The target is a DUF4160 domain-containing protein from Pseudomonadota, or possibly one domain of it: MVIVYREYGLSVAIFLNDHEPPHVHVFGDRHAKIGLAGADGRPYLISHYKMKRNDVRRAIAIVNEHQIFLLAKWRDFHG

The starting binder is a 122-residue nanobody: QVQLAESGGGLVQAGGSLRLSCAASGRLDDDWYMGWFRQAPGKERDFVAGIYLPNGSTYYADSVKGRFTITRDNYKNTLYLQMDSLKPEDTAVYYCKGERVPGIFRRSFTVWGQGTLVTVSS

Co-folded model of the target and the binder:
Amino acid sequence: MVIVYREYGLSVAIFLNDHEPPHVHVFGDRHAKIGLAGADGRPYLISHYKMKRNDVRRAIAIVNEHQIFLLAKWRDFHG
Amino acid sequence: QVQLAESGGGLVQAGGSLRLSCAASGRLDDDWYMGWFRQAPGKERDFVAGIYLPNGSTYYADSVKGRFTITRDNYKNTLYLQMDSLKPEDTAVYYCKGERVPGIFRRSFTVWGQGTLVTVSS
């Protein structure tokens, strides 16, 4: 995995051997998988494992704020 | 010191076309991602299209793929969004956004334009 961004004690990572749809993994005490752009172009929660509600909210906010950057990094890694 | 100014919004009938422009003041000579977002009444700002300036790679929301095209001016300071086959659901304020790639010890840097209204009537 490659950590591409950090904020609020959360790390955003892209896994090099992952597959569509474009998504990131957000790690804090727990982890979440967040889709980068859904049907309306919004980031969306795919899944999380016991992540606190506030950390899920922060994870989605980070992805929303840096969506262009994250989509471009996904493309750089998965061609 | 980068500022963005959108233009080209207006009223258009469904099925019609419109081209939005985003003029940048200042230099975009580092790794920048540029893009368009839109905000319908009562909704959050949603991603529409993006471009990575150094290599021209483009990205689209599924809802606009095949209908919208993001391009940049050869002079590097203007971004365009060509919008074809417009639908009433494309009605929104459209915003241009720039994001400079973050450094090891720097927060990301972002800049937004003022927005331009696009209204698509049936």

The site is mainly a helical stretch of the target, Asn64 to Asp76, flanked by a strand (Ile3 to Arg6) and a loop (Asp40 to Arg42). Binder Tyr33, Phe37, Phe47 and Tyr59 cover its hydrophobic patch of Ile68, Phe69, Leu71 and Ala72, while CDR3 hydrogen-bonds to its backbone. Numbering is sequential along each chain, with no antibody scheme.

None of these binders has been made or assayed; structures and outcomes alike are computed. Each round makes replacements in the best binder so far, called the reference.

## Round 1: positions 33 and 97

Tyr33 to Phe with Lys97 to Tyr yields a predicted looser binder. In the reference, Tyr33 lies against target Ile68, Phe69 and Ala72, and Lys97 hydrogen-bonds to the backbone of target Glu65. The variant cannot be placed reliably, so we cannot tell whether losing the hydroxyl or the amine matters more.

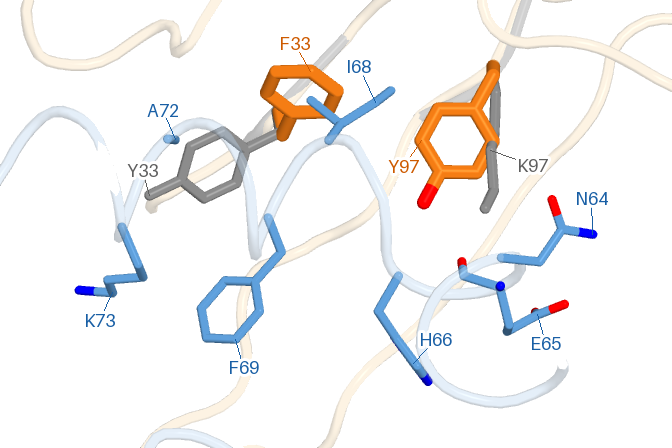
Tyr33 to Phe and Lys97 to Tyr on the earlier pose, old side chains gray and new orange, with target Asn64, Glu65, Ile68, Phe69 and neighbours in blue. Only one of the repeated predictions is pictured each time, with dashes for its possible hydrogen bonds; the discussion ignores those that don't recur across predictions.

## Round 2: positions 33 and 59

Here we model Tyr33 to Leu with Tyr59 to Thr, and the pair appears to impair binding. It removes aromatic rings from the hydrophobic patch and from beside target Arg75. Smaller side chains may cover the helix less well, but there is no dependable structure to check.

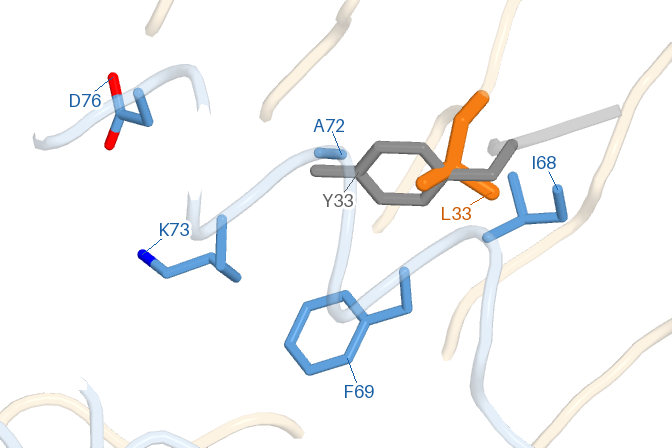
Tyr33 to Leu, with target Ile68, Phe69, Ala72, Lys73 and Asp76.

## Round 3: positions 52 and 108

The model says Tyr52 to Lys with Ser108 to Ile strengthens the interface, and this becomes the reference. Where serine only grazes target Tyr5 and His66, isoleucine rests on both and on Phe69. Binder Glu99 also gains hydrogen bonds to the backbone of target Gln67 and Ile68. Position 52 has no lasting contact either way, yet the replacements come together, so neither can take the credit.

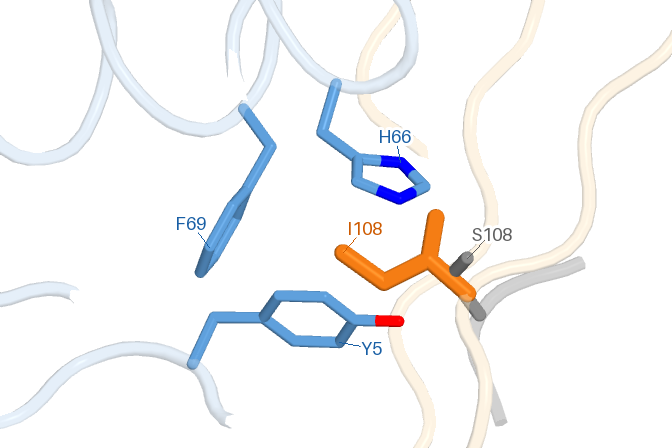
Ser108 to Ile, with target Tyr5, His66 and Phe69.

## Round 4: positions 33 and 104

Prediction places Tyr33 to Trp with Ile104 to Tyr far below the reference. Both enlarge residues that already touch the target, Tyr33 at the hydrophobic patch and Ile104 at target Val4. Crowding is plausible, though the variant's placement is too uncertain to show it.

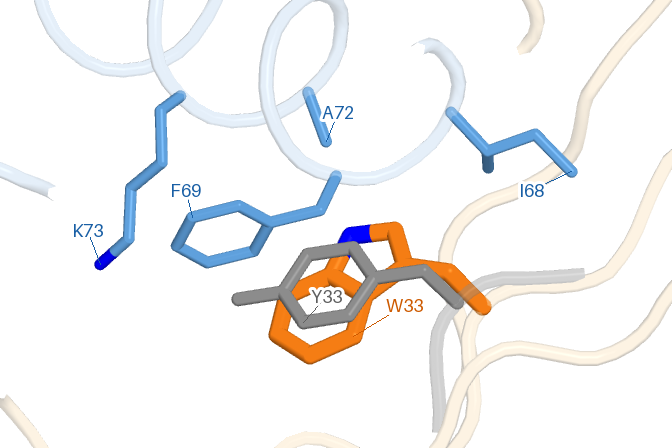
Tyr33 to Trp, with target Ile68, Phe69, Ala72 and Lys73.

## Round 5: positions 35 and 99

Gly35 to Pro with Glu99 to Tyr is expected to give a far looser binder. Glu99 hydrogen-bonds to the backbone of target Gln67, Ile68 and Phe69, an arrangement suited to a carboxylate and hard for a phenol to copy. Proline could also distort the binder's strand where Gly35 brushes target Ile68. Both ideas are inferences, since no trustworthy complex emerges.

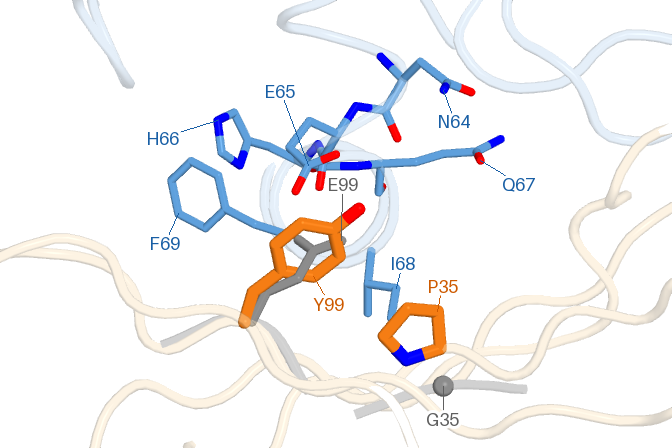
Glu99 to Tyr and Gly35 to Pro on the earlier pose, with target Asn64 through Phe69.

## Round 6: position 110

Modelled alone, Thr110 to Arg appears to impair binding. Threonine sits against target Glu65 and hydrogen-bonds to it; arginine keeps the contact but forms a salt bridge instead. Binder Asp46 also ends up near the like charge of target Asp40. That repulsion, or the cost of ordering a long side chain, may outweigh the new ion pair.

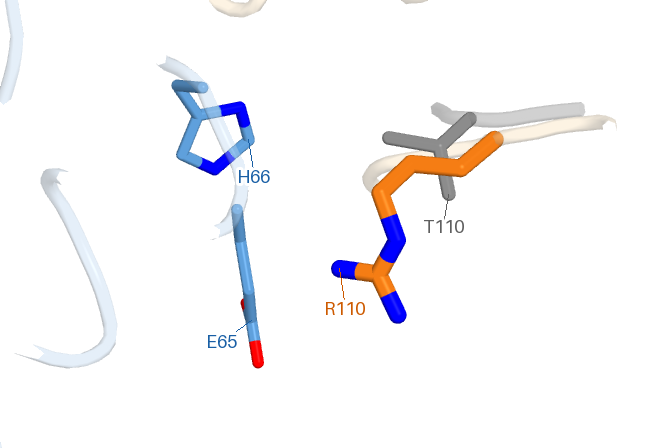
Thr110 to Arg, with target Glu65 and His66.

## Round 7: positions 52 and 54

According to the model, Lys52 to Arg with Pro54 to Gly strengthens the interface, and both are carried forward. Lysine has no stable partner, whereas arginine forms a salt bridge with target Asp76, despite the nearby positive charge of target Lys73. Position 54 stays off the target. Glycine might help CDR2 present the arginine, but their contributions are not separated.

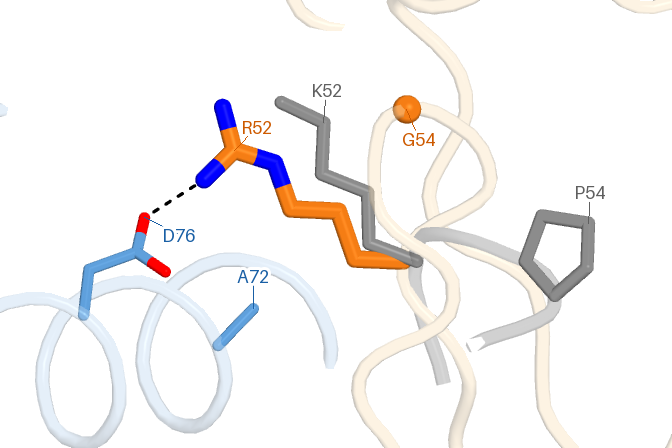
Lys52 to Arg and Pro54 to Gly, with target Ala72 and Asp76.

## Round 8: positions 52 and 59

The calculation puts Arg52 to Gln with Tyr59 to Arg below the reference. Glutamine only skims target Ala72 and Asp76, while position 59 touches target Leu71 with either side chain. The lost salt bridge is the visible suspect, though losing the ring may also count.

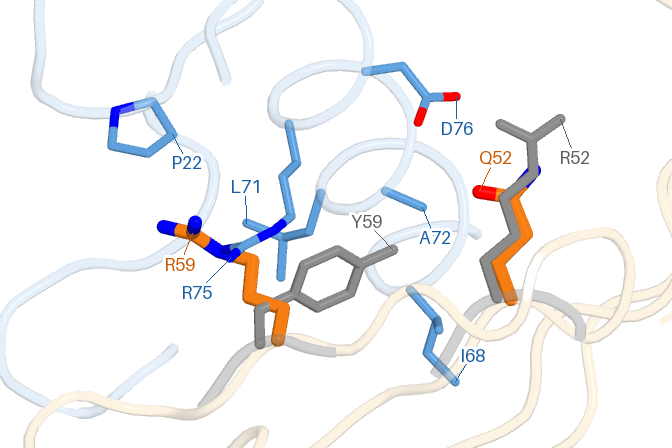
Tyr59 to Arg and Arg52 to Gln, with target residues including Leu71, Ala72, Arg75 and Asp76.

## Round 9: position 50

Gly50 to Ile yields what is predicted to be a looser binder. Glycine hardly reaches target Ile68, while isoleucine contacts Ile68, Leu71 and Ala72. However, binder Asp46 loses its packing against target Arg42, and binder Phe47 against target Gln67. I suspect the added bulk props the framework away from the target.

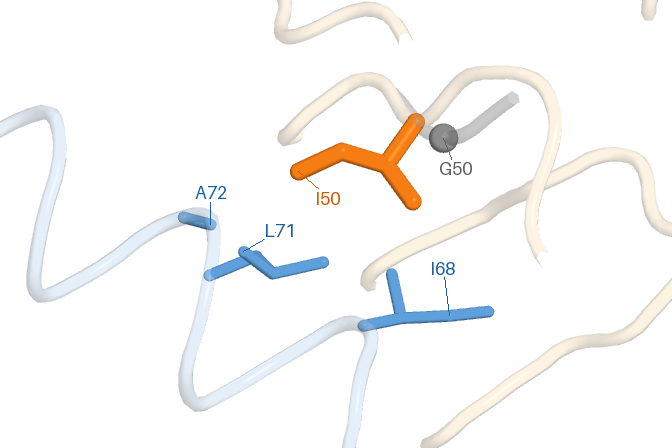
Gly50 to Ile, with target Ile68, Leu71 and Ala72.

## Round 10: positions 35 and 58

The modelled pair is Gly35 to Glu with Thr58 to Glu, and it appears to impair binding severely. Thr58 bonds to target Arg75 through its backbone, which glutamate could in principle retain. Position 35 may lack room for a charged side chain beside target Ile68, but without a reliable complex that remains conjecture.

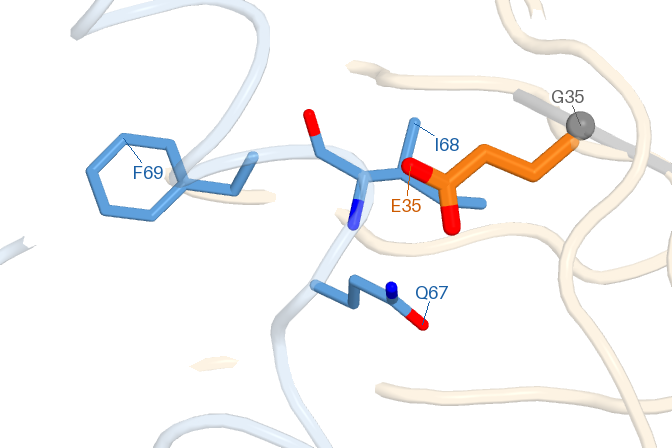
Gly35 to Glu on the earlier pose, with target Gln67, Ile68 and Phe69.

## Round 11: position 108

The model finds that Ile108 to Ser strengthens the interface, so the reference takes back its original serine. Packing against target His66 and Phe69 gives way to a hydrogen bond with target Tyr5. Binder Val101 now meets Tyr5 too, and Lys97 bonds to the backbone of target Asn64. A small polar residue seems to let CDR3 settle better. The gain in round 3 may therefore have come from position 52, or depended on the surroundings then.

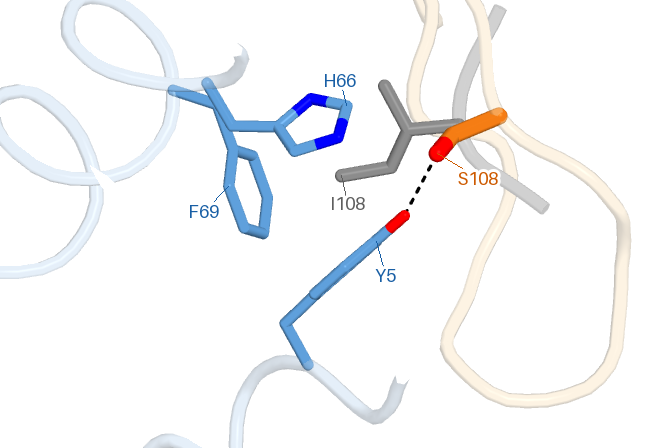
Ile108 to Ser, with target Tyr5, His66 and Phe69.

## Round 12: positions 106 and 107

Arg106 to Glu with Arg107 to Asp is computed to be level with the reference, which stays. Neither CDR3 position engages the target before or after, which probably explains why reversing both charges matters so little.

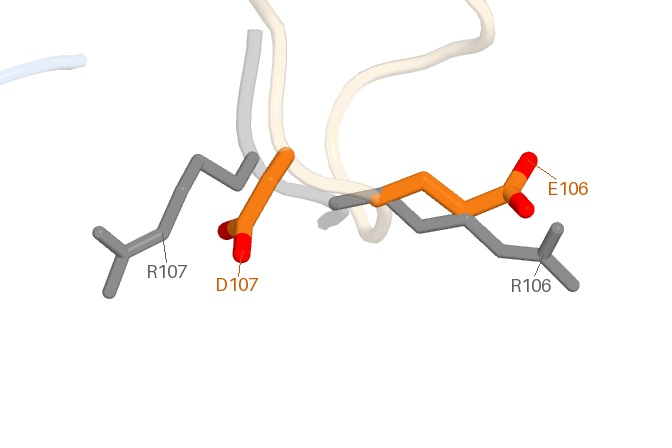
Arg106 to Glu and Arg107 to Asp, with no target residue near enough to draw.

## Round 13: positions 32 and 107

Trp32 to Tyr with Arg107 to Asp yields a binder predicted to match the reference, and is not kept. Neither position holds a steady contact in either version. Although next to Tyr33, binder residue 32 apparently takes little part in the interface.

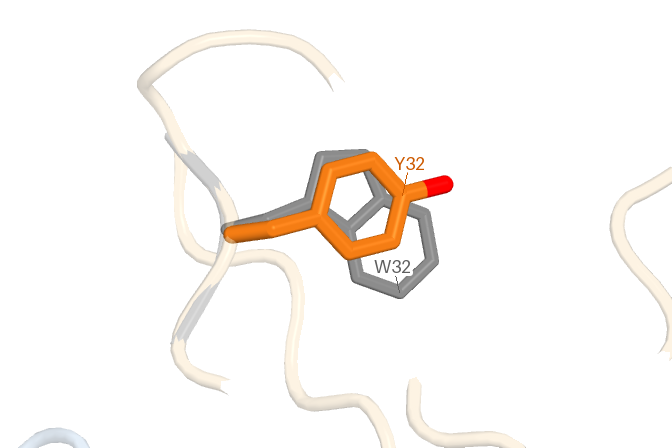
Trp32 to Tyr, with no target residue within drawing range.

## Round 14: positions 33 and 110

When Tyr33 to Phe and Thr110 to Ser are modelled together, binding appears to suffer. Phenylalanine keeps the contacts with target Ile68, Phe69 and Ala72. Serine keeps the hydrogen bond to target Glu65 but loses the packing, and the bond from binder Thr58 to target Arg75 disappears. The missing hydroxyl at 33, the missing methyl at 110, or both could be responsible.

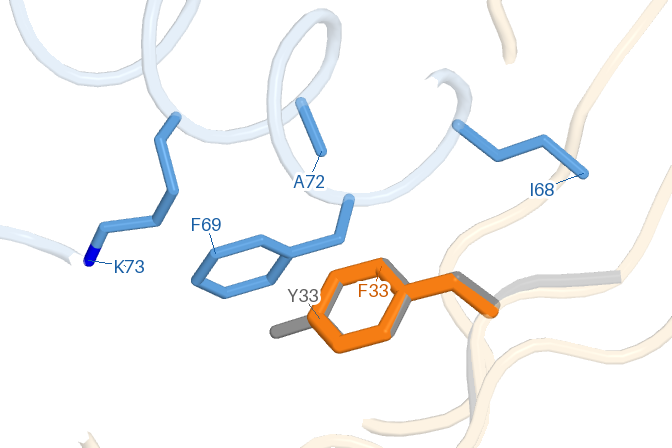
Tyr33 to Phe, with target Ile68, Phe69, Ala72 and Lys73.

## Round 15: position 107

The model says Arg107 to Asp leaves the interface intact, and the reference is unchanged. Neither side chain finds a partner on the target, consistent with the paired rounds.

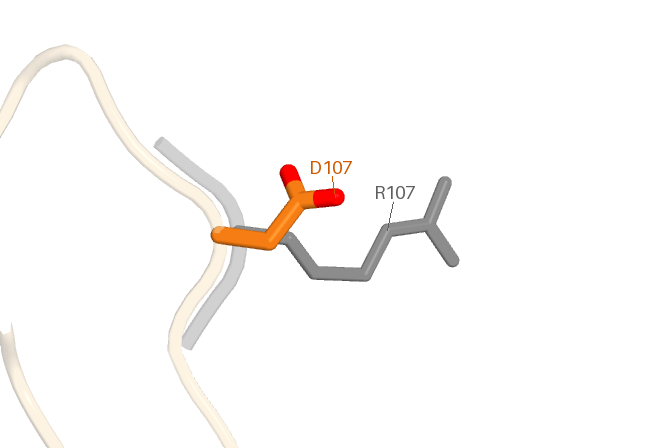
Arg107 to Asp, with no target residue close enough to show.

## Round 16: positions 59 and 105

Prediction ranks Tyr59 to Lys with Phe105 to Leu far below the reference. Tyr59 here spans target Leu71, Ala72 and Arg75, but lysine retains only Leu71, and binder Phe47 comes off target Ile68. Position 105 loses just a glancing contact with target Arg6. That points toward position 59, without isolating it.

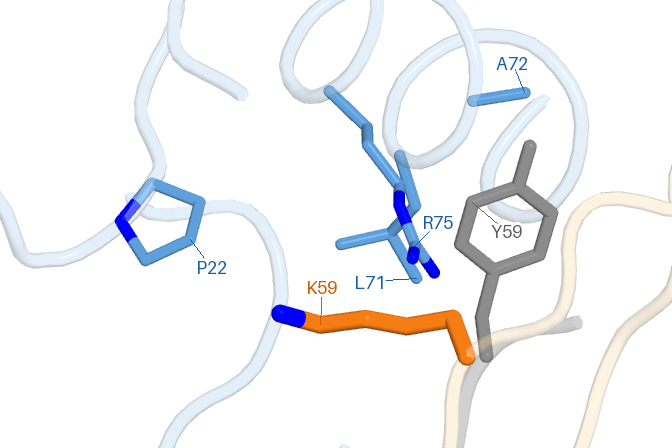
Tyr59 to Lys, with target Pro22, Leu71, Ala72 and Arg75.

## Round 17: positions 33 and 59

Tyr33 to Met with Tyr59 to Trp gives a much looser binder in the prediction. Both new residues keep their partners on the helix, so the local contacts do not explain it. Farther off, binder Val101 leaves target Tyr5, and Ile104 leaves target Val4 and Tyr5. Altered shapes on the helix may shift CDR3 off the strand.

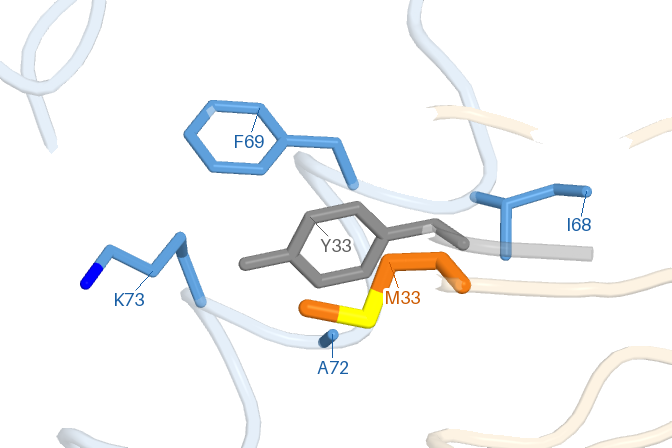
Tyr33 to Met, with target Ile68, Phe69, Ala72 and Lys73.

## Round 18: positions 52 and 99

We model Arg52 to Gln with Glu99 to Tyr, and binding appears greatly impaired. Glutamine rests on target Ala72 but gives up the salt bridge to Asp76. Tyrosine contacts target His66, Ile68 and Phe69 and hydrogen-bonds to His66, yet the glutamate's bonds to the target backbone are gone. The new contacts seem a poor exchange for those polar anchors.

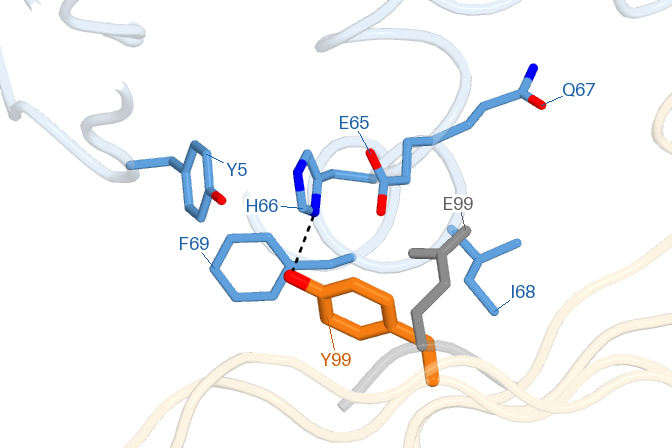
Glu99 to Tyr, with target Tyr5 and Glu65 through Phe69.

## Round 19: position 106

The calculation places Arg106 to Glu level with the reference, and it is not adopted. Neither residue makes a persistent target contact, so charge here seems unimportant.

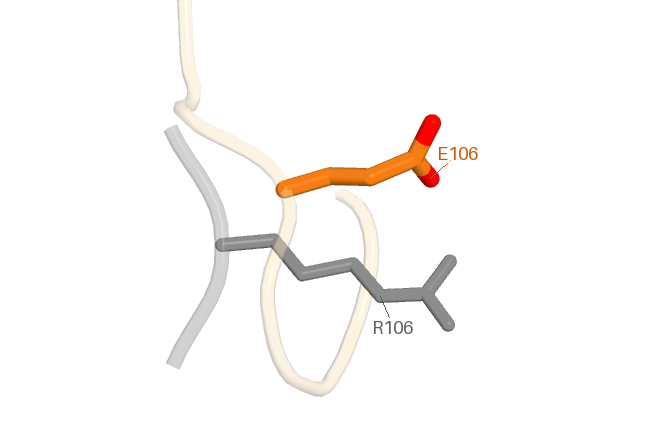
Arg106 to Glu, with no target residue near enough to appear.

## The resulting design

The best design is the one from round 11: QVQLAESGGGLVQAGGSLRLSCAASGRLDDDWYMGWFRQAPGKERDFVAGIRLGNGSTYYADSVKGRFTITRDNYKNTLYLQMDSLKPEDTAVYYCKGERVPGIFRRSFTVWGQGTLVTVSS

It is predicted to bind far better than the start, yet differs only by Tyr52 to Arg and Pro54 to Gly.

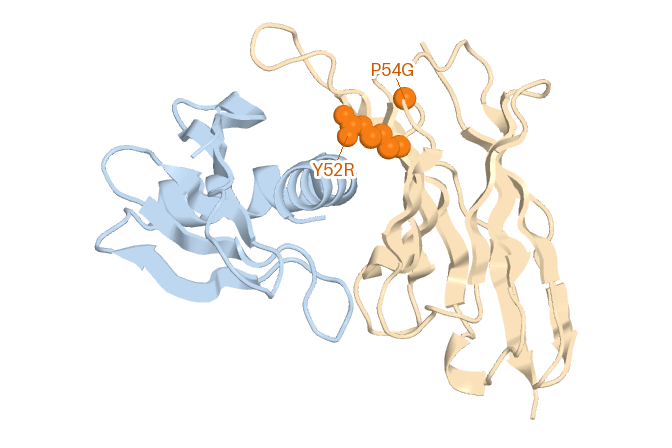
The whole final complex, target pale blue and binder pale orange, with the changes at 52 and 54 as orange spheres.

## What this target wants

The predictions favor aromatic cover for the target's hydrophobic patch, with tyrosines at binder positions 33 and 59 alongside Phe37 and Phe47. Every variant altering either tyrosine fares worse, although each carries a second replacement.

Around that core they favor well-placed polar groups on the binder: Glu99 and Lys97 against the target backbone, Arg52 (accompanied by Gly54) reaching target Asp76, a small Ser108 at target Tyr5, and Thr110 at target Glu65. Binder Val101 and Ile104 supply hydrophobic contact with the strand.

They argue against bulk at binder Gly50, probably also at Gly35, and against arginine at 110, even where a new contact forms. Positions 32, 106 and 107 tolerate the replacements tried, with no predicted gain.